User: The target is the addiction module antitoxin: MTDLPLIQVIVSPTFNRNLRTLAKKYRSIRNDIQPIIEQLTRGELPGDRIAGVGYAVFKLRVRNSDTQKGKSGGYRLIYYVQTATGIILLTLYTKSEQVDIAAEDIQNIITEYEQQQSEDREDI

The starting nanobody, numbered sequentially along its chain, is: QLQLVESGGGLVQAGGSMRLSCAASGFRDINQFGWHRQAPGKQRELVAKILVFVTVYDDSVKGRFTISRDNTKNTVYLQMNSLKVEDTAVYYCAAGVFRRGRPRTYWGQGTQVTVSS

Modelled complex:
């Protein structure tokens, strides 16, 4: 008998803030992101791995259904595969806000996030 | 103490409805809930999962089952309609949390659902 692991998708505070800010301008953003969450929950890893960060971090382009532009004008979603069952949504932005994110910035975000989660342990 | 307590299982005729509940106590932050089931001689399989703004269903239950959660009670529900004999299984509640920087899954003890023809 094998217990199937529950794949966890964690919305980081940074991602949540990005999402709330973008949602003020793009009302369909949650619908645009929904298919990505479904893919991650099934264990699929869409997008391209970012080289040079030392972590399993992926970047993918998500269509912004509130604009006339295709994927090149849509959202950029960055996620981190922390474990086989733990995926963290790190950041979300548009091309007009940020052309790209540096590997060092991604490394710093992950390191601090993991340190905070370890130090904020809940007592049993 | 961390606990998941399922309730609502039992015997039901095919075509009937049943609602399962799972109350979580002692958890600070539950990232997601899931319902899984295991029929005799089979592996445990995912039935439904609920995250912040996403639900995921196995194809065999889409349109018949609905997962929902009440964050004020830390409780997850599975409404099962149009039940079939093949839905007979032990149904397990699962809670996904992040503890000490790692994803952890906690399981309930299960509740039997038996669908008779």
């Amino acid at each position: 008998m094998t217990d199937l692991p529950l794949i966890q998708v964690i919305v980081s505070p940074t991602f949540n803030r990005n999402l709330r800010t973008l949602a003020k301008k793009y009302r369909s953003i949650r619908n645009d992101i929904q298919p990505i969450i479904e893919q991650l929950t099934r264990g699929e890893l869409p997008g391209d791995r970012i080289a040079g960060v030392g972590y399993a971090v992926f970047k993918l382009r998500v269509r912004n259904s509130d604009t006339q532009k295709g994927k090149s004008g849509g959202y950029r979603l960055i996620y981190y595969v922390q474990t086989a069952t733990g995926i963290i949504l790190l950041t979300l932005y548009t091309k007009s806000e940020q052309v790209d994110i540096a590997a060092e910035d991604i490394q710093n975000i992950i390191t601090e996030y993991e340190q905070q989660q370890s130090e904020d342990r809940e007592d049993i | 103490q961390l606990q998941l307590v399922e309730s609502g299982g039992g015997l039901v005729q095919a075509g009937g409805s049943m609602r399962l509940s799972c109350a979580a106590s002692g958890f600070r932050d539950i990232n997601q809930f899931g319902w899984h089931r295991q029929a005799p001689g089979k592996q445990r399989e995912l039935v439904a999962k609920i995250l912040v703004f996403v639900t995921v269903y196995d194809d065999s239950v889409k349109g018949r089952f609905t997962i929902s959660r009440d964050n004020t009670k830390n409780t997850v529900y599975l409404q099962m309609n149009s039940l079939k004999v093949e839905d007979t299984a032990v149904y397990y509640c699962a809670a996904g949390v992040f503890r000490r920087g790692r994803p952890r899954t906690y399981w309930g003890q299960g509740t039997q659902v038996t669908v008779s023809s």

Expert: All structures and binding outcomes here are computed predictions, with no experiment behind them.

User: Would swapping the binder's leucine 51 to valine hurt its grip on the target?

Expert: No, predicted binding holds steady. In CDR2, Leu51 rests on target Val9, while valine touches both Val9 and Ile37. Either seems to suit this hydrophobic patch, and the parent sequence, our best so far, stays unchanged.

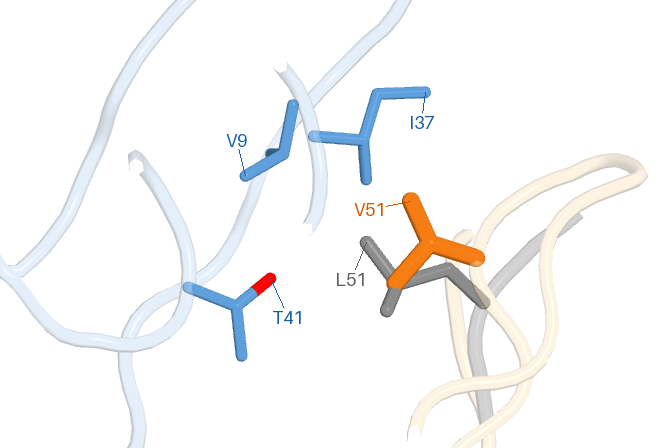
Leucine 51 to valine beside target Val9, Ile37 and Thr41, with the old side chain gray, the new one orange and target residues blue. The close-ups each come from a single predicted structure, whose polar contacts are dashed; the description keeps to bonds found in a majority of the models.

User: Assume valine 54 to leucine is introduced. Is binding predicted to drop?

Expert: No, it's predicted to stay level. The longer CDR2 side chain keeps target Gln34 and Ile37 and reaches Arg30, while binder Lys62 gains a salt bridge to target Glu38. These additions bring no clear benefit, so Val54 stays.

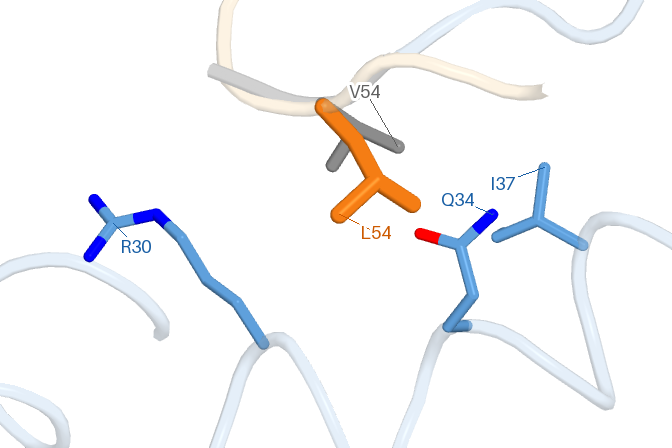
Valine 54 to leucine near target Arg30, Gln34 and Ile37, with the old binder laid onto the new pose.

User: Give a verdict on phenylalanine 27 to threonine plus proline 103 to arginine: tighter, looser, or the same?

Expert: Looser, by prediction, so neither is kept. Phe27 in CDR1 has no lasting contact, whereas Pro103 in CDR3 lies against target Gln8, Thr83 and Gly86. Bulky arginine may fit poorly there, but the variant has no reliable placement and the swaps can't be separated.

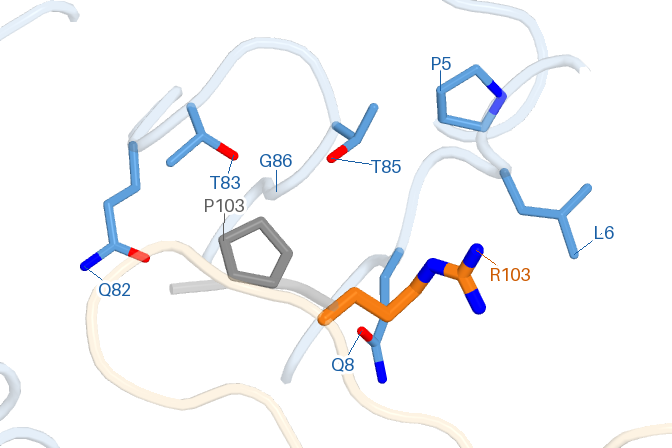
Proline 103 to arginine near target Gln8, Thr83 and Gly86.

User: True or false: the asparagine 31 to tyrosine variant binds less tightly than the parent sequence.

Expert: True, predicted binding is weaker. Asn31 in CDR1 touches target Ile10, and with tyrosine the binder's position becomes uncertain. The ring may be too large beside this target strand. Asn31 stays.

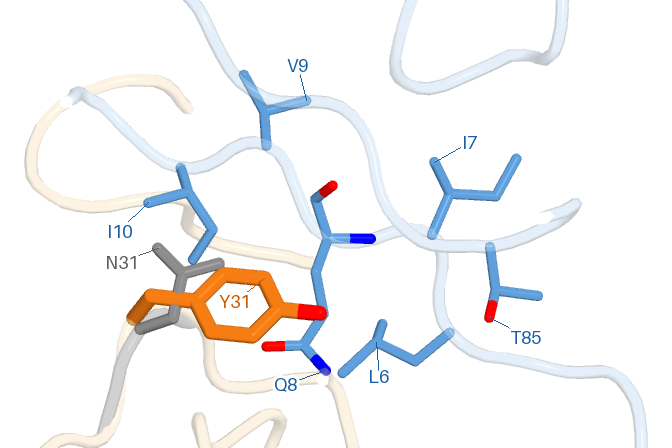
Asparagine 31 to tyrosine near target Gln8, Val9 and Ile10, with the variant laid onto the earlier pose.

User: Would phenylalanine 98 to tyrosine hurt the binder's grip?

Expert: No, it's predicted to improve it. Phe98 in CDR3 sits against target Ile10, Gln82 and Ile88. Tyrosine keeps both isoleucines, reaches Tyr113 and Gln117, and hydrogen-bonds to Gln82, so its hydroxyl seems to suit the patch's polar rim. Binder Gln32 also gains a hydrogen bond to target Val9's backbone. Tyr98 joins the parent sequence.

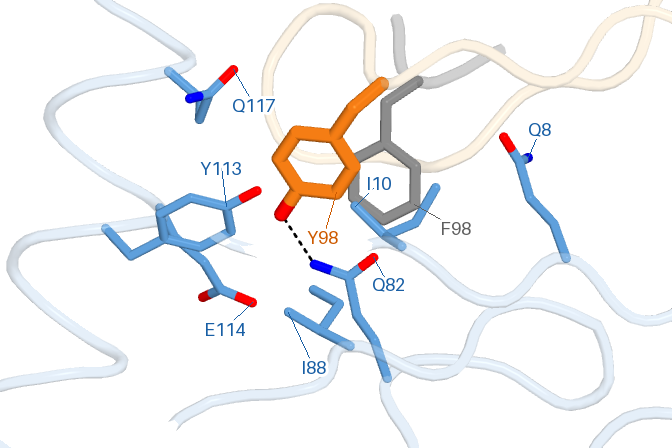
Phenylalanine 98 to tyrosine among target Ile10, Gln82, Ile88 and Tyr113.

User: Assume glutamine 32 to leucine is introduced. Is binding predicted to drop?

Expert: Yes, it's predicted to drop sharply. Gln32 in CDR1 lies on target Gln8 and bonds to Val9's backbone. Leucine's side chain cannot hydrogen-bond, which may be why no convincing complex emerges. Gln32 stays.

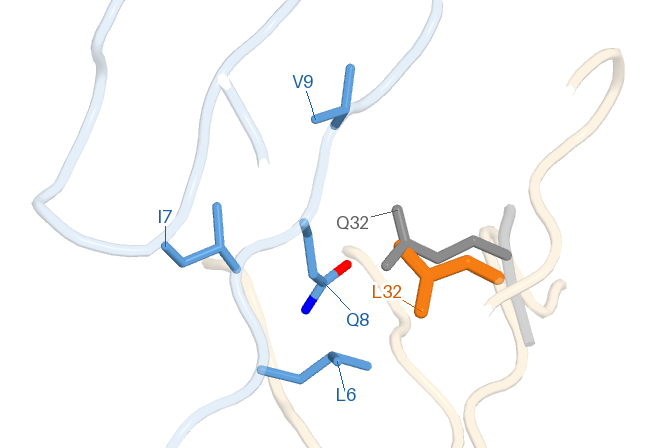
Glutamine 32 to leucine beside target Ile7, Gln8 and Val9.

User: Give a verdict on leucine 51 to phenylalanine, valine 56 to threonine and tyrosine 98 to glutamate together: tighter, looser, or the same?

Expert: Far looser in the prediction, with no dependable pose. In the parent sequence, Leu51 meets target Val9 and Ile37, Val56 meets target Glu38, and Tyr98 covers target Ile10 and Ile88. A charge against those isoleucines could be costly, though any of the swaps may contribute. All are dropped.

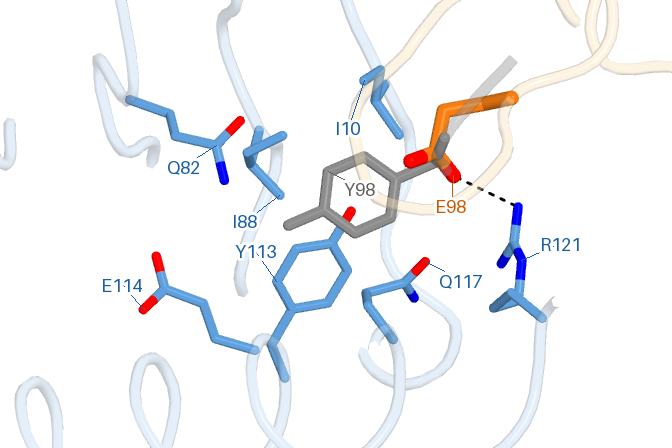
Tyrosine 98 to glutamate near target Ile10, Gln82 and Ile88.

User: True or false: combining phenylalanine 53 to tryptophan, arginine 102 to valine and arginine 104 to threonine weakens binding.

Expert: False; it's predicted to bind more tightly. Trp53 in CDR2 touches less of the target than phenylalanine does, but keeps Leu19, Arg30 and Ile33 and adds a hydrogen bond to Arg30's backbone, plausibly through its ring NH. In CDR3, position 102 goes from glancing contacts to none that persist, and 104 keeps its backbone bond to target Gln8. All three carry forward, sharing the credit.

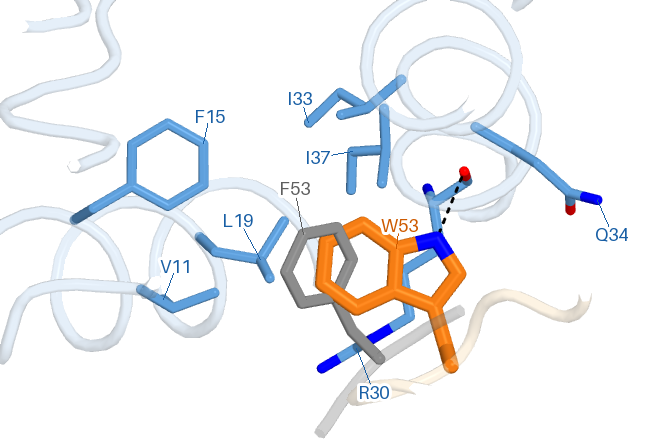
Phenylalanine 53 to tryptophan among target Leu19, Arg30 and Ile33.

User: Would lysine 49 to histidine with valine 56 to isoleucine hurt the grip?

Expert: No, this CDR2 pair is predicted to improve it. Lys49 bonds to target Ile7's backbone and touches Thr41, whereas histidine leans on target Leu6. Ile56 keeps valine's contact with target Glu38. Elsewhere, binder Tyr98 gains a hydrogen bond to target Tyr113. The interface may fit better overall, and both swaps are kept.

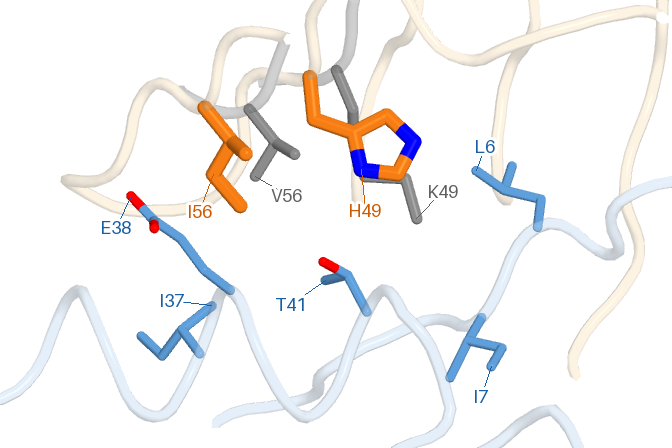
Lysine 49 to histidine and valine 56 to isoleucine near target Leu6, Ile7, Glu38 and Thr41.

User: Assume valine 52 to leucine is introduced. Is binding predicted to drop?

Expert: No, it's predicted to rise. Val52 in CDR2 touches target Val11, and leucine also reaches Ile37, probably filling hydrophobic space between strand and helix. Leu52 is kept.

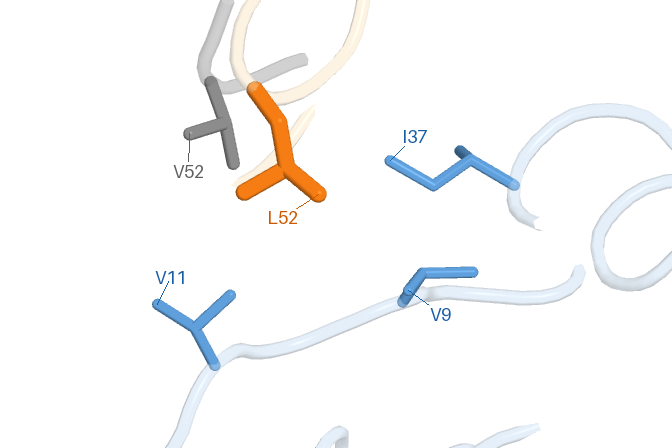
Valine 52 to leucine beside target Val9, Val11 and Ile37.

User: Give a verdict on glutamine 32 to tyrosine plus tyrosine 98 to asparagine: tighter, looser, or the same?

Expert: Far looser, as modelled, and the binder shifts. Tyr32 bonds to target Gln8 but loses glutamine's bonds to the Ile7 and Val9 backbone. Asn98 bonds to target Tyr113 but leaves Ile10 and Ile88. The new bonds apparently cannot replace what is lost, and neither swap is kept.

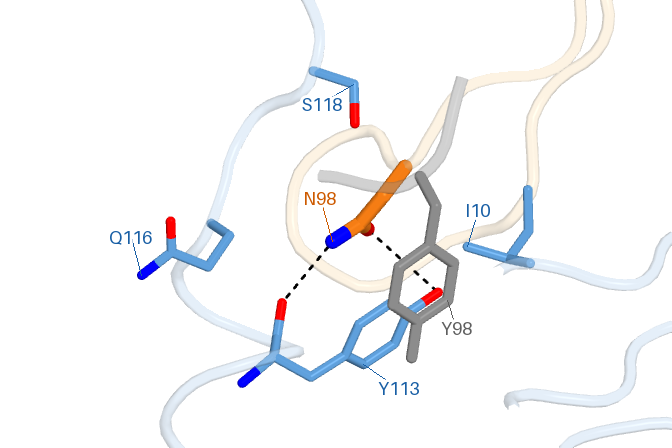
Tyrosine 98 to asparagine near target Ile10 and Tyr113, with the old binder laid onto the new pose.

User: True or false: glycine 34 to tyrosine with arginine 100 to threonine binds less tightly than the parent sequence.

Expert: True, predicted binding is much weaker. Gly34 in CDR1 only grazes target Leu6, and Arg100 in CDR3 brushes target Gln117, Asp120 and Glu122. Tyrosine skims target Gln8, threonine holds no contact, and the binder moves. Added bulk or lost positive charge could be responsible, but these sparse contacts don't settle it. Both are dropped.

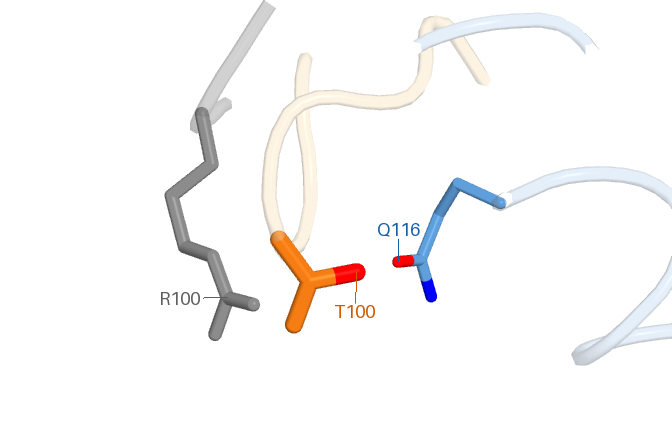
Arginine 100 to threonine near target Gln116, with the old binder laid onto the new pose.

User: Would threonine 55 to proline hurt the grip?

Expert: Yes, it's predicted to weaken binding. Either residue only grazes target Gln34, yet binder Gln32 loses its bonds to the target's Ile7 and Val9 backbone. Proline's rigidity may reshape CDR2 and disturb contacts farther away. Thr55 stays.

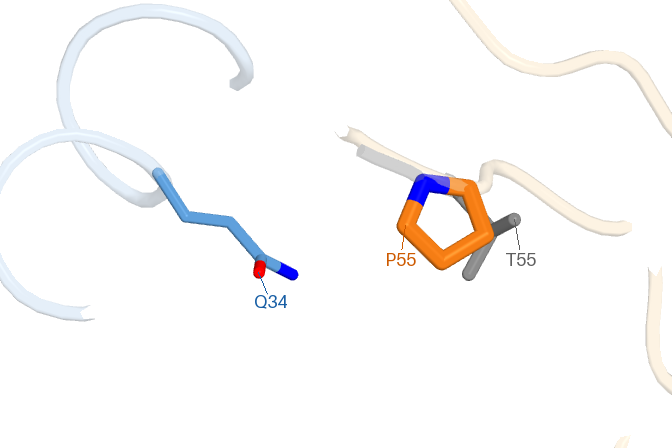
Threonine 55 to proline beside target Gln34.

User: Assume leucine 51 to valine and alanine 94 to valine are introduced. Is binding predicted to drop?

Expert: No, it's predicted to rise, and both are kept. Val51 retains target Val9 and Ile37 but loses Thr41. In CDR3, Val94 meets target Leu6 as alanine does, perhaps more snugly. The earlier neutral result at 51 points toward Val94, though the parent sequence has since changed.

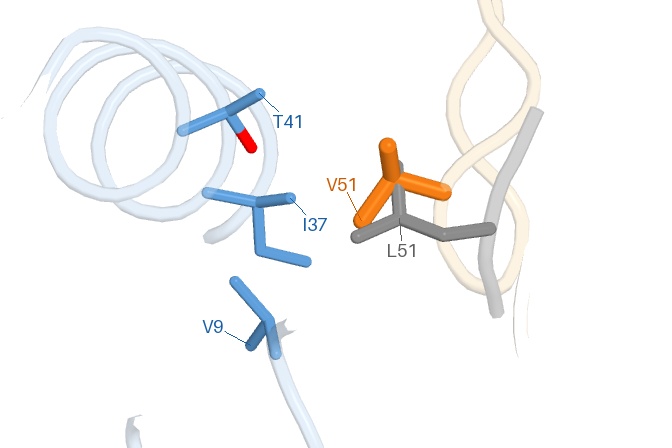
Leucine 51 to valine beside target Val9, Ile37 and Thr41.

User: Give a verdict on leucine 52 to valine plus tryptophan 53 to phenylalanine: tighter, looser, or the same?

Expert: Looser, by prediction. Both touch the same target residues as before, but position 53 loses its hydrogen bond to target Arg30's backbone. That may matter, as may the smaller side chain at 52, where leucine helps on its own. Leu52 and Trp53 stay.

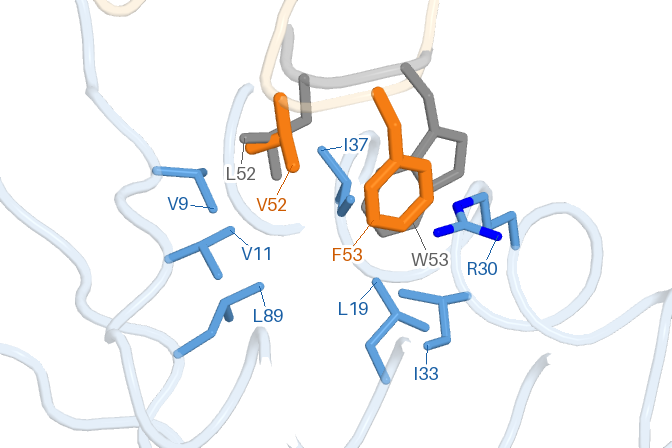
Tryptophan 53 to phenylalanine and leucine 52 to valine near target Val11, Leu19, Arg30 and Ile37.

User: Which design is best overall?

Expert: The one carrying His49, Val51, Leu52, Trp53, Ile56, Val94, Tyr98, Val102 and Thr104. Its interface is confidently modelled, and its predicted binding is far better than the starting design's: QLQLVESGGGLVQAGGSMRLSCAASGFRDINQFGWHRQAPGKQRELVAHIVLWVTIYDDSVKGRFTISRDNTKNTVYLQMNSLKVEDTAVYYCVAGVYRRGVPTTYWGQGTQVTVSS

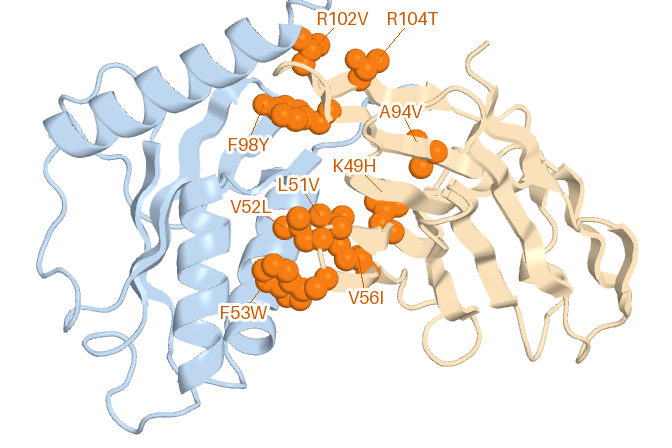
The final complex, with the target pale blue, the binder pale orange and side chains that differ from the start as orange spheres.

User: What does this target want from a binder?

Expert: The predictions favor hydrogen bonds along the target's Leu6 to Val9 stretch, from binder Asn31, Gln32 and Thr105 and the backbone at 97 and 104, with His49 and Val94 against target Leu6. In CDR2, they favor aliphatic side chains at 51, 52 and 54 over target Val9, Val11 and Ile37. They also favor aromatics that can hydrogen-bond: Tyr98 by target Ile10, Ile88 and Gln82, and probably Trp53 by target Leu19 and Arg30.

They disfavor leucine at binder position 32, tyrosine at 31 and proline at 55. With less certainty, since these come only in combination, they also disfavor losing the ring at 98, adding bulk at 34 or 103, and removing Arg100.